# Fitting a helical minibinder to a CGNR zinc finger protein

The target is a CGNR zinc finger domain-containing protein from Pseudonocardiaceae, and the sequence here may represent just one domain of it.

Target sequence: MTTGLVRTLGGVNTDASLVVEFLNTVNVERGTDLLDELESWQRWARDHRLRADTPATARETRDALRAAIGDPRLPRLGLRAPAEIVLGAEGPLLVSETVCEAVLAASTRLTVLGEWIRLKICPADDCLWAFYDESRNRSRTWCSMRACGNREKARAWRARTADVST

The site consists mostly of loops in the target's C-terminal portion. An 83-residue minibinder lies against them with two helices.

Starting binder: MKKLSKKELKEKEFKEKMADLLNDLKSDKKEIKRTKKKIKKVKNSPKKDLARLKKLQKQLKSLYKQEKNIKKDIVDAIKDYLN

This is the structural model for those sequences.
Amino acid sequence: MTTGLVRTLGGVNTDASLVVEFLNTVNVERGTDLLDELESWQRWARDHRLRADTPATARETRDALRAAIGDPRLPRLGLRAPAEIVLGAEGPLLVSETVCEAVLAASTRLTVLGEWIRLKICPADDCLWAFYDESRNRSRTWCSMRACGNREKARAWRARTADVST
Amino acid sequence: MKKLSKKELKEKEFKEKMADLLNDLKSDKKEIKRTKKKIKKVKNSPKKDLARLKKLQKQLKSLYKQEKNIKKDIVDAIKDYLN
């Protein structure tokens, strides 16, 4: 009904979840990268109700954002991307039809709200998981991935993908 | 479709936040254990890689600081719930 519009207008939690999930399409602990598998990447985009960018564009965007929040493996090369604005019923909106458009729009909103600094990379060399620090004083440095994985959302996503494989 | 009362919703939110915080604490303690093992292994190694040892010691200090901060967040969550 209004899922697409709500998704593009989302609050801080929705924006943070989208960005974190996109940044974690690479999994250093498992040695996997969803962007290396076109069908999986396209399915990921459809599950988020977004149009898939090419894997090359998605990788450039993901790596730039991971570098910006502290991934030590990645050079800080910057990123320039065009944005479209459409005038909606509640005012101007950033067009968010592709994954990269939606992720960059969400990232921009988090930055405007002063919440970008909560996006972090776990510093363990064998982890480097992206996470959103929800702590009161923004004091988390290490993710909780090892104890319970990457929270329920990513686990639920993998369970849906496994069901399709049968 | 049963709508939760204000009290029931507050309790549900508290339980979820506490579960997340306790999981964070468990994960931090587990990583402390792993880091201690790595430090011991480097100290017992013939190579005696001093740069790696210093990095691991800094990591351990950071993990203890995070443990303290998580415990404070747990206390704060309890205070917020009771008030």

The target presents an acidic patch at D125 and D126, then a stretch from S135 to R146 rich in arginines and small polar residues, with an aromatic W142 among them. All structures and binding changes below are computed predictions, not experimental observations. Each variant is built on, and compared with, the best design so far, called the baseline.

## Around the target's R140, W142 and S144

The first variant combines L21N in helix 1 with Q59N in helix 2. The computed result is much tighter binding. The binder's L21 only grazes the target's R140, whereas N21 hydrogen bonds to it. Position 59 rests against the target's W142 with either side chain, and the binder's S62 now nestles against that ring too. Elsewhere, the binder's K17 is no longer close to the similarly charged R136 of the target.

An amide oxygen can accept a hydrogen bond from arginine, which leucine cannot do. That is a plausible source of the gain, though the substitutions are not tested separately. Both enter the baseline.

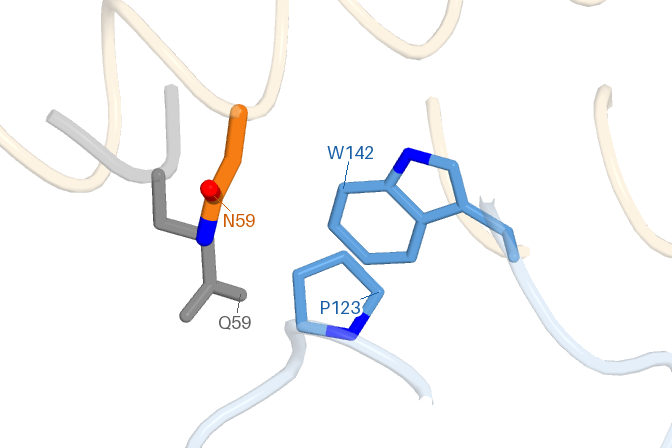
Q59N beside the target's P123 and W142, with the old side chain in gray, the new one in orange and target residues in blue. The close-ups each come from a single predicted structure, whose polar contacts are dashed; the discussion ignores those that don't recur across predictions.

Next come N59Q and D73E, both in helix 2. The short version: likely much worse binding. In the baseline, the binder's N59 touches the target's W142, while its D73 forms a salt bridge with R140 and a hydrogen bond with N137. The variant yields no reliable bound structure, so there are no new contacts to inspect. Each substitution adds a methylene while keeping the functional group, which suggests that reach matters at one or both positions. Neither is kept.

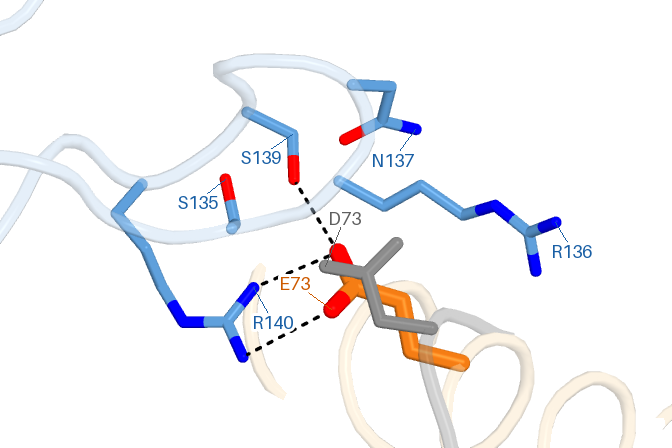
D73E near the target's R136, N137, S139 and R140.

With N23H and N59D, the complex is predicted to be tighter than the baseline's. The binder's N23 only skims the target's A147, but H23 hydrogen bonds to S144 and leans on C148. The binder's D59 stays against the target's W142, and its K55 gains a hydrogen bond to the backbone of P123.

Histidine offers both a flat surface and hydrogen-bonding nitrogens, which may suit this polar loop. Aspartate preserves asparagine's size while adding a charge. Either could contribute, and both are carried forward.

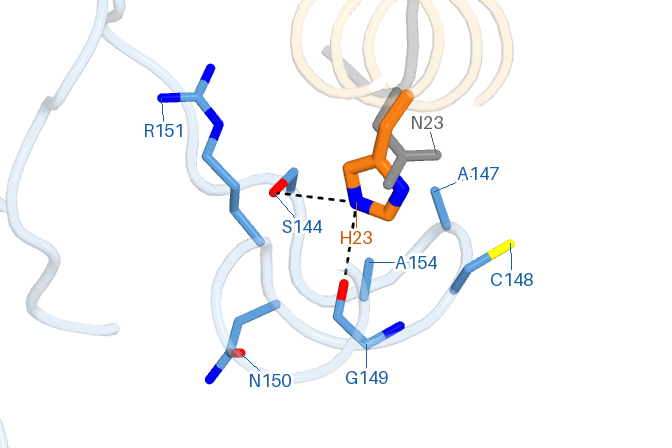
N23H near the target's S144, A147 and C148.

## The middle of each helix

The variant with D24E and S27L may well bind far less tightly than the baseline, going by the prediction. The binder's D24 lies against the target's R140 and forms salt bridges with both R140 and R151, whereas E24 retains only the bridge to R140. L27 touches the target's S144, as S27 does. Nearby, the binder's N21 loses its hydrogen bond to R140, and H23 leaves the target's C148.

The larger side chains may disturb the close fit of helix 1, costing its neighbors their contacts. The baseline stands.

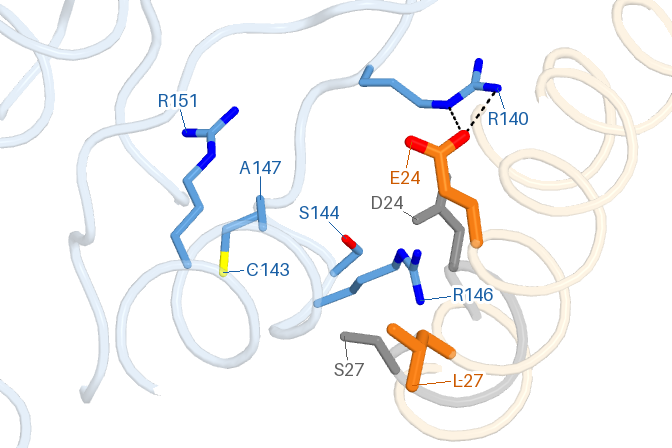
D24E and S27L beside the target's R140, S144 and R151.

For D59M with Q66W, the computation gives much weaker binding. The binder's D59 touches the target's W142. Its Q66 lies against R140 and W142 and hydrogen bonds to the backbone of T141 and W142. After the substitutions, no convincing complex emerges.

Tryptophan is bulky and cannot reproduce the paired donor and acceptor of glutamine's amide, so losing those backbone bonds is a reasonable suspect. Methionine may also be a poor fit at 59. Both are dropped.

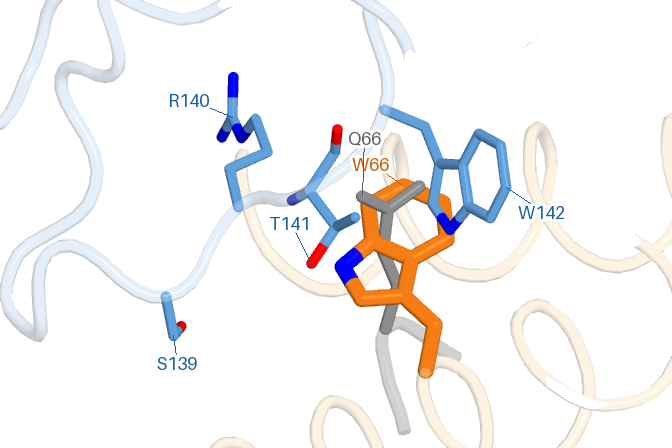
Q66W near the target's R140, T141 and W142.

## The target's arginines and the S144 loop

The forecast for D20E and D76P, in short, is worse binding. The binder's D20 forms salt bridges with the target's R155 and R158, but E20 instead sits near the target's E134, negative beside negative. At the other helix, P76 still touches the target's R136 but cannot make D76's salt bridge. The binder shifts, and its D24 loses the bridge to the target's R151.

Both positions give up favorable charge pairing, and proline may additionally strain helix 2 because it lacks a backbone NH. The baseline is unchanged.

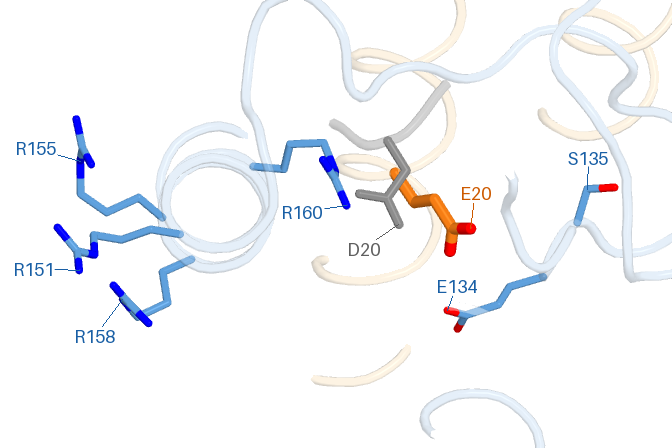
D20E among the target's E134, R151, R155 and R158.

A binder bearing H23D and D59Q is expected to form a far looser complex. The baseline's H23 contacts the target's S144 and C148, and its D59 contacts W142. The variant cannot be placed on the target with confidence.

Aspartate lacks histidine's ring and reach, and glutamine lengthens position 59 again. Glutamine does touch the target's W142 in the starting design, however, so it is not simply excluded there. Neither substitution is retained.

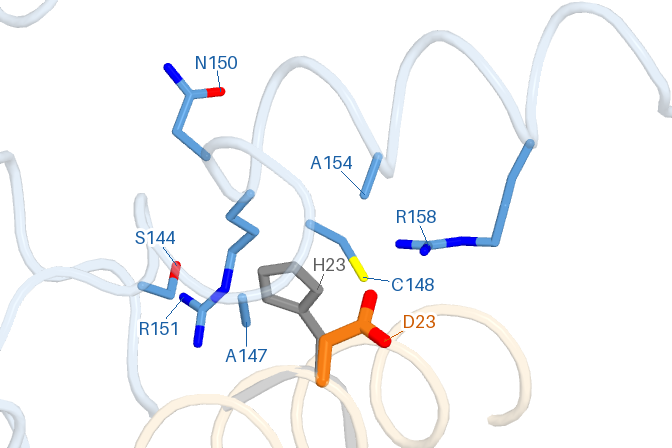
H23D near the target's S144, A147 and C148, with the variant superimposed on the earlier design's pose.

The H23Q and I70T variant may well bind less tightly, according to the model. The binder's Q23 touches the target's M145 in place of H23's contacts with S144 and C148. The smaller T70 hardly reaches the target's R140, against which I70 rests.

The binder settles into a different position. Its D24 and S27 gain hydrogen bonds to the target's S144, and its D28 pairs with R140. Meanwhile, the links from binder D20, N21 and D24 to target R155, R140 and R151, respectively, disappear. The new contacts apparently fail to repay the losses, and the baseline stays.

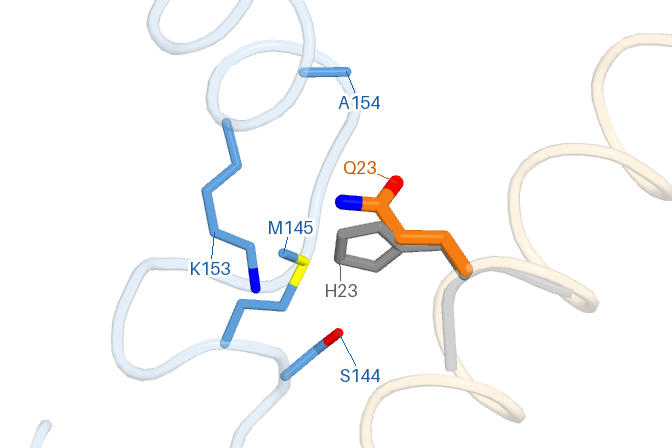
H23Q near the target's S144 and M145, with the old binder superimposed on the new pose.

## The target's M145, R146 and S139

Computed for E31H and K72R: tighter binding to the target. The binder's E31 touches the target's W142 and forms a salt bridge with R146. H31 gives up that bridge, but lies against both W142 and M145 and hydrogen bonds to the backbone of C143. Position 72 barely reaches the target's N137 as either lysine or arginine.

The target's R146 finds new partners in the binder's D20 and H23, and no longer sits close to the binder's positive R34. H23 also bonds to the backbone of the target's S144 while leaving C148. The contacts point to H31, whose ring may suit the tryptophan and methionine, although K72R could contribute. Both join the baseline.

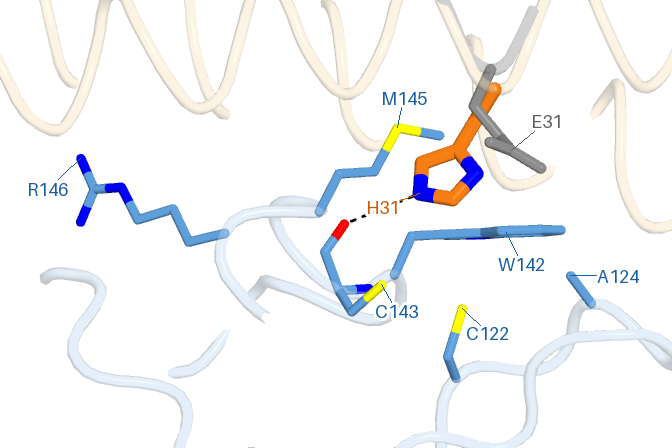
E31H beside the target's W142, C143, M145 and R146.

R34S with N69D comes out as likely worse binding. The binder's R34 lies along the target's M145, while S34 makes no lasting contact. Position 69 touches the target's S139 with either side chain. The binder's S27 switches backbone partners from the target's S144 to C143 and M145, its H23 loses the bond to the S144 backbone, and its D20 loses R146.

Arginine's long stem may be useful packing surface that serine cannot supply, though the added charge at 69 could also matter. Neither is carried forward.

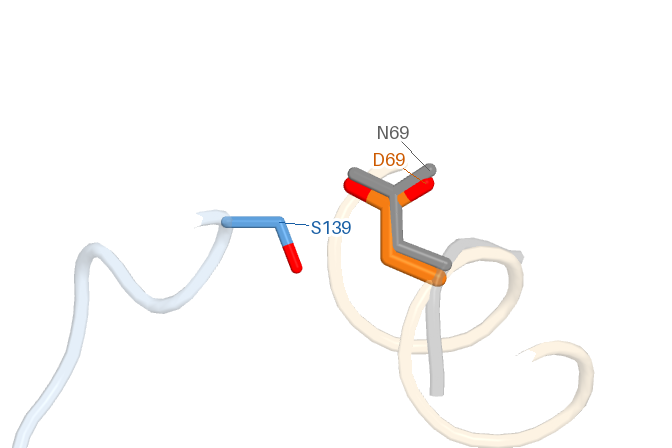
N69D beside the target's S139.

The complex with H23K and D73E is predicted to be looser than the baseline's. The binder's H23 hydrogen bonds to the target's R146 and the S144 backbone, whereas K23 finds no stable partner. E73 preserves D73's salt bridge with the target's R140 and adds a hydrogen bond to S139. However, the binder's N69 and D76 lose their packing against S139 and R136, and its D20 again loses R146.

A flexible, positive lysine seems a poor replacement for a ring beside an arginine. Glutamate at 73 can evidently reach its partner, but may displace its neighbors. Both are set aside.

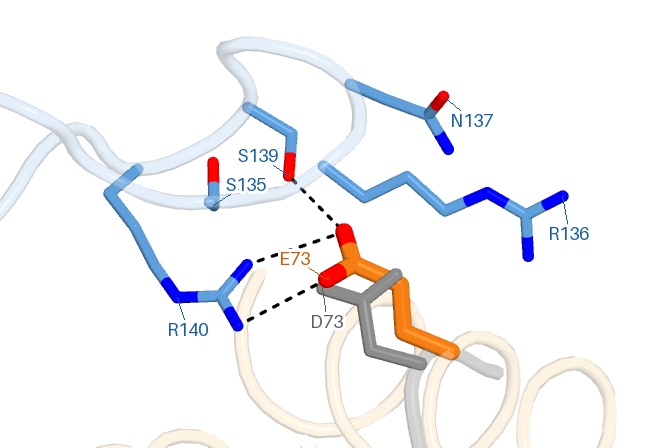
D73E near the target's R136, S139 and R140.

## Helix 2 along the target's W142 and D125

The variant carrying S62R and L63W may well bind much less tightly, as modelled. In the baseline, the binder's S62 hydrogen bonds to the target's W142 and its L63 sits against the ring. With the substitutions, no trustworthy bound arrangement is found. Enlarging two adjacent side chains probably leaves too little room for the target's tryptophan, so the baseline keeps its smaller residues.

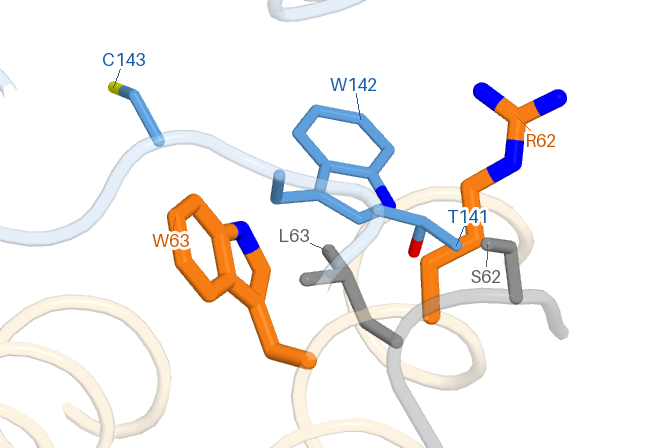
S62R and L63W beside the target's T141, W142 and C143.

For R52Q and K55Y, the computed binding is much weaker. The binder's R52 forms a salt bridge with the target's D125, and its K55 hydrogen bonds to the backbone of P123. Neither Q52 nor Y55 holds a steady contact. Long, positive side chains appear well matched to this acidic edge of the site, and this variant removes both at once. It is not kept.

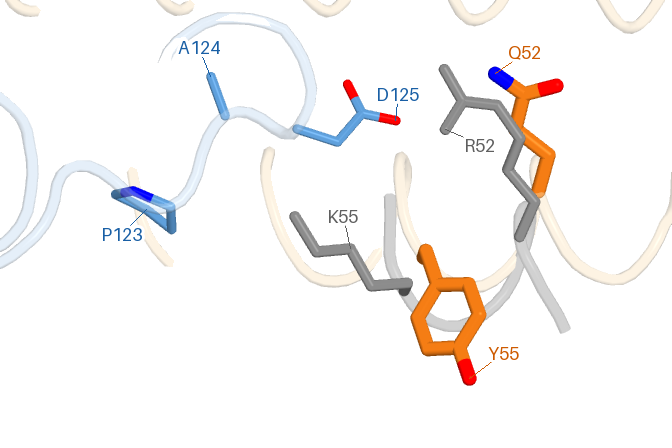
R52Q and K55Y near the target's P123, A124 and D125.

The short version for A19L and S62A is likely much worse binding. The binder's A19 just brushes the target's R146, and L19 makes no consistent contact. A62 loses S62's hydrogen bond to the target's W142 and scarcely touches it. The binder's D20 also loses R146 and ends up near the target's negative E134.

Together with the S62R variant, this suggests that position 62 needs a hydroxyl as well as small size, although neither change is tested alone. The baseline holds.

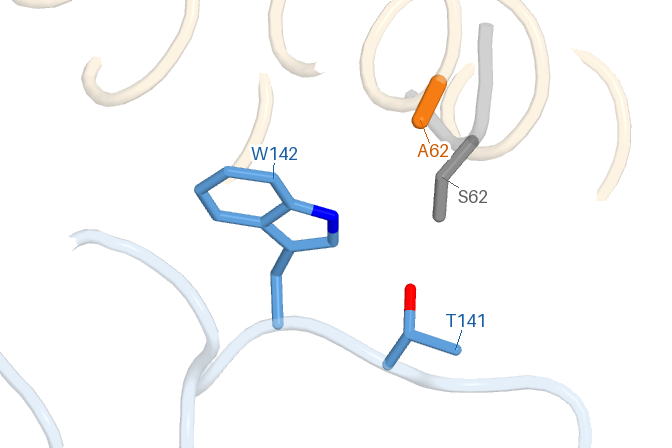
S62A beside the target's T141 and W142.

With R52K and Q66S, the complex is expected to be looser. K52 keeps the positive charge but fails to sustain R52's salt bridge with the target's D125. S66 only grazes the target's T141 and W142, losing Q66's backbone hydrogen bonds. The binder's D20 and H23 also lose their salt bridge and packing with the target's R146.

Both replacements are shorter, so charge or polarity probably helps only when the side chain can reach its partner. Neither is adopted.

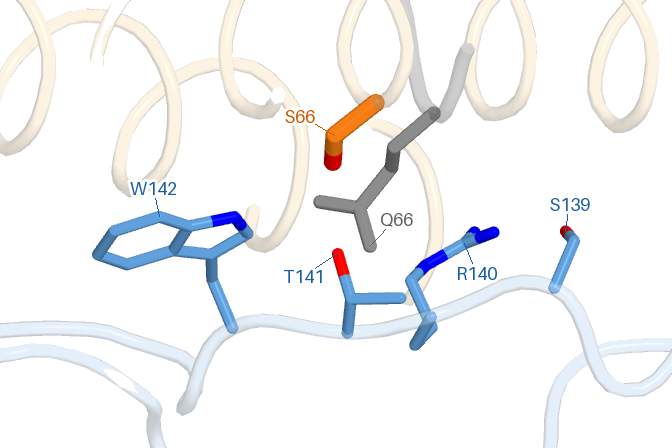
Q66S near the target's R140, T141 and W142.

## What the target wants

The best design carries L21N, N23H, E31H, Q59D and K72R. It is predicted to bind much more tightly than the starting binder, with a confidently modelled interface.

Final binder: MKKLSKKELKEKEFKEKMADNLHDLKSDKKHIKRTKKKIKKVKNSPKKDLARLKKLQKDLKSLYKQEKNIKRDIVDAIKDYLN

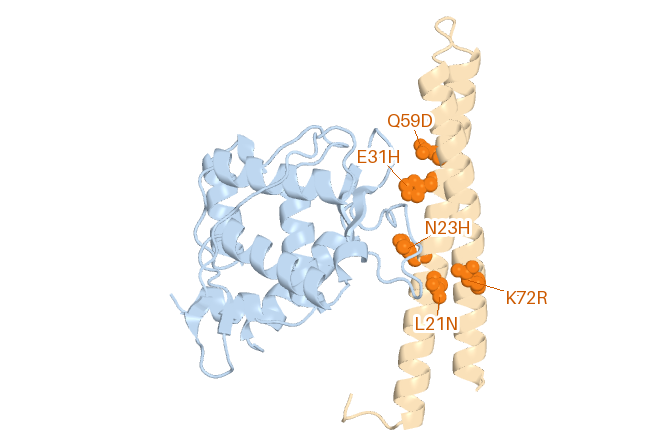
The final complex, with the target in pale blue, the binder in pale orange and side chains that differ from the start as orange spheres.

Because substitutions come in pairs, preferences at single positions remain inferences. Around the target's W142, the predictions favor a close-fitting binder surface: a short aspartate or asparagine at 59, serine at 62, leucine at 63 and glutamine at 66 to reach the backbone. Along the target's C143 to R146, they favor histidines at binder positions 23 and 31, a small S27 and a long R34.

The target's arginines are met by acids and hydrogen-bond acceptors. Binder N21, D24 and D73 engage R140, with I70 resting alongside, while D20 pairs with R146, and D76 and D80 with R136. At the target's P123 to D126 edge, the preference turns positive, with binder K38, R52 and K55.

The predictions argue against crowding W142, putting proline at binder position 76, or shortening side chains that must reach the target. Even keeping the charge is no guarantee: every variant that lengthens an interface aspartate to glutamate is predicted to bind less well.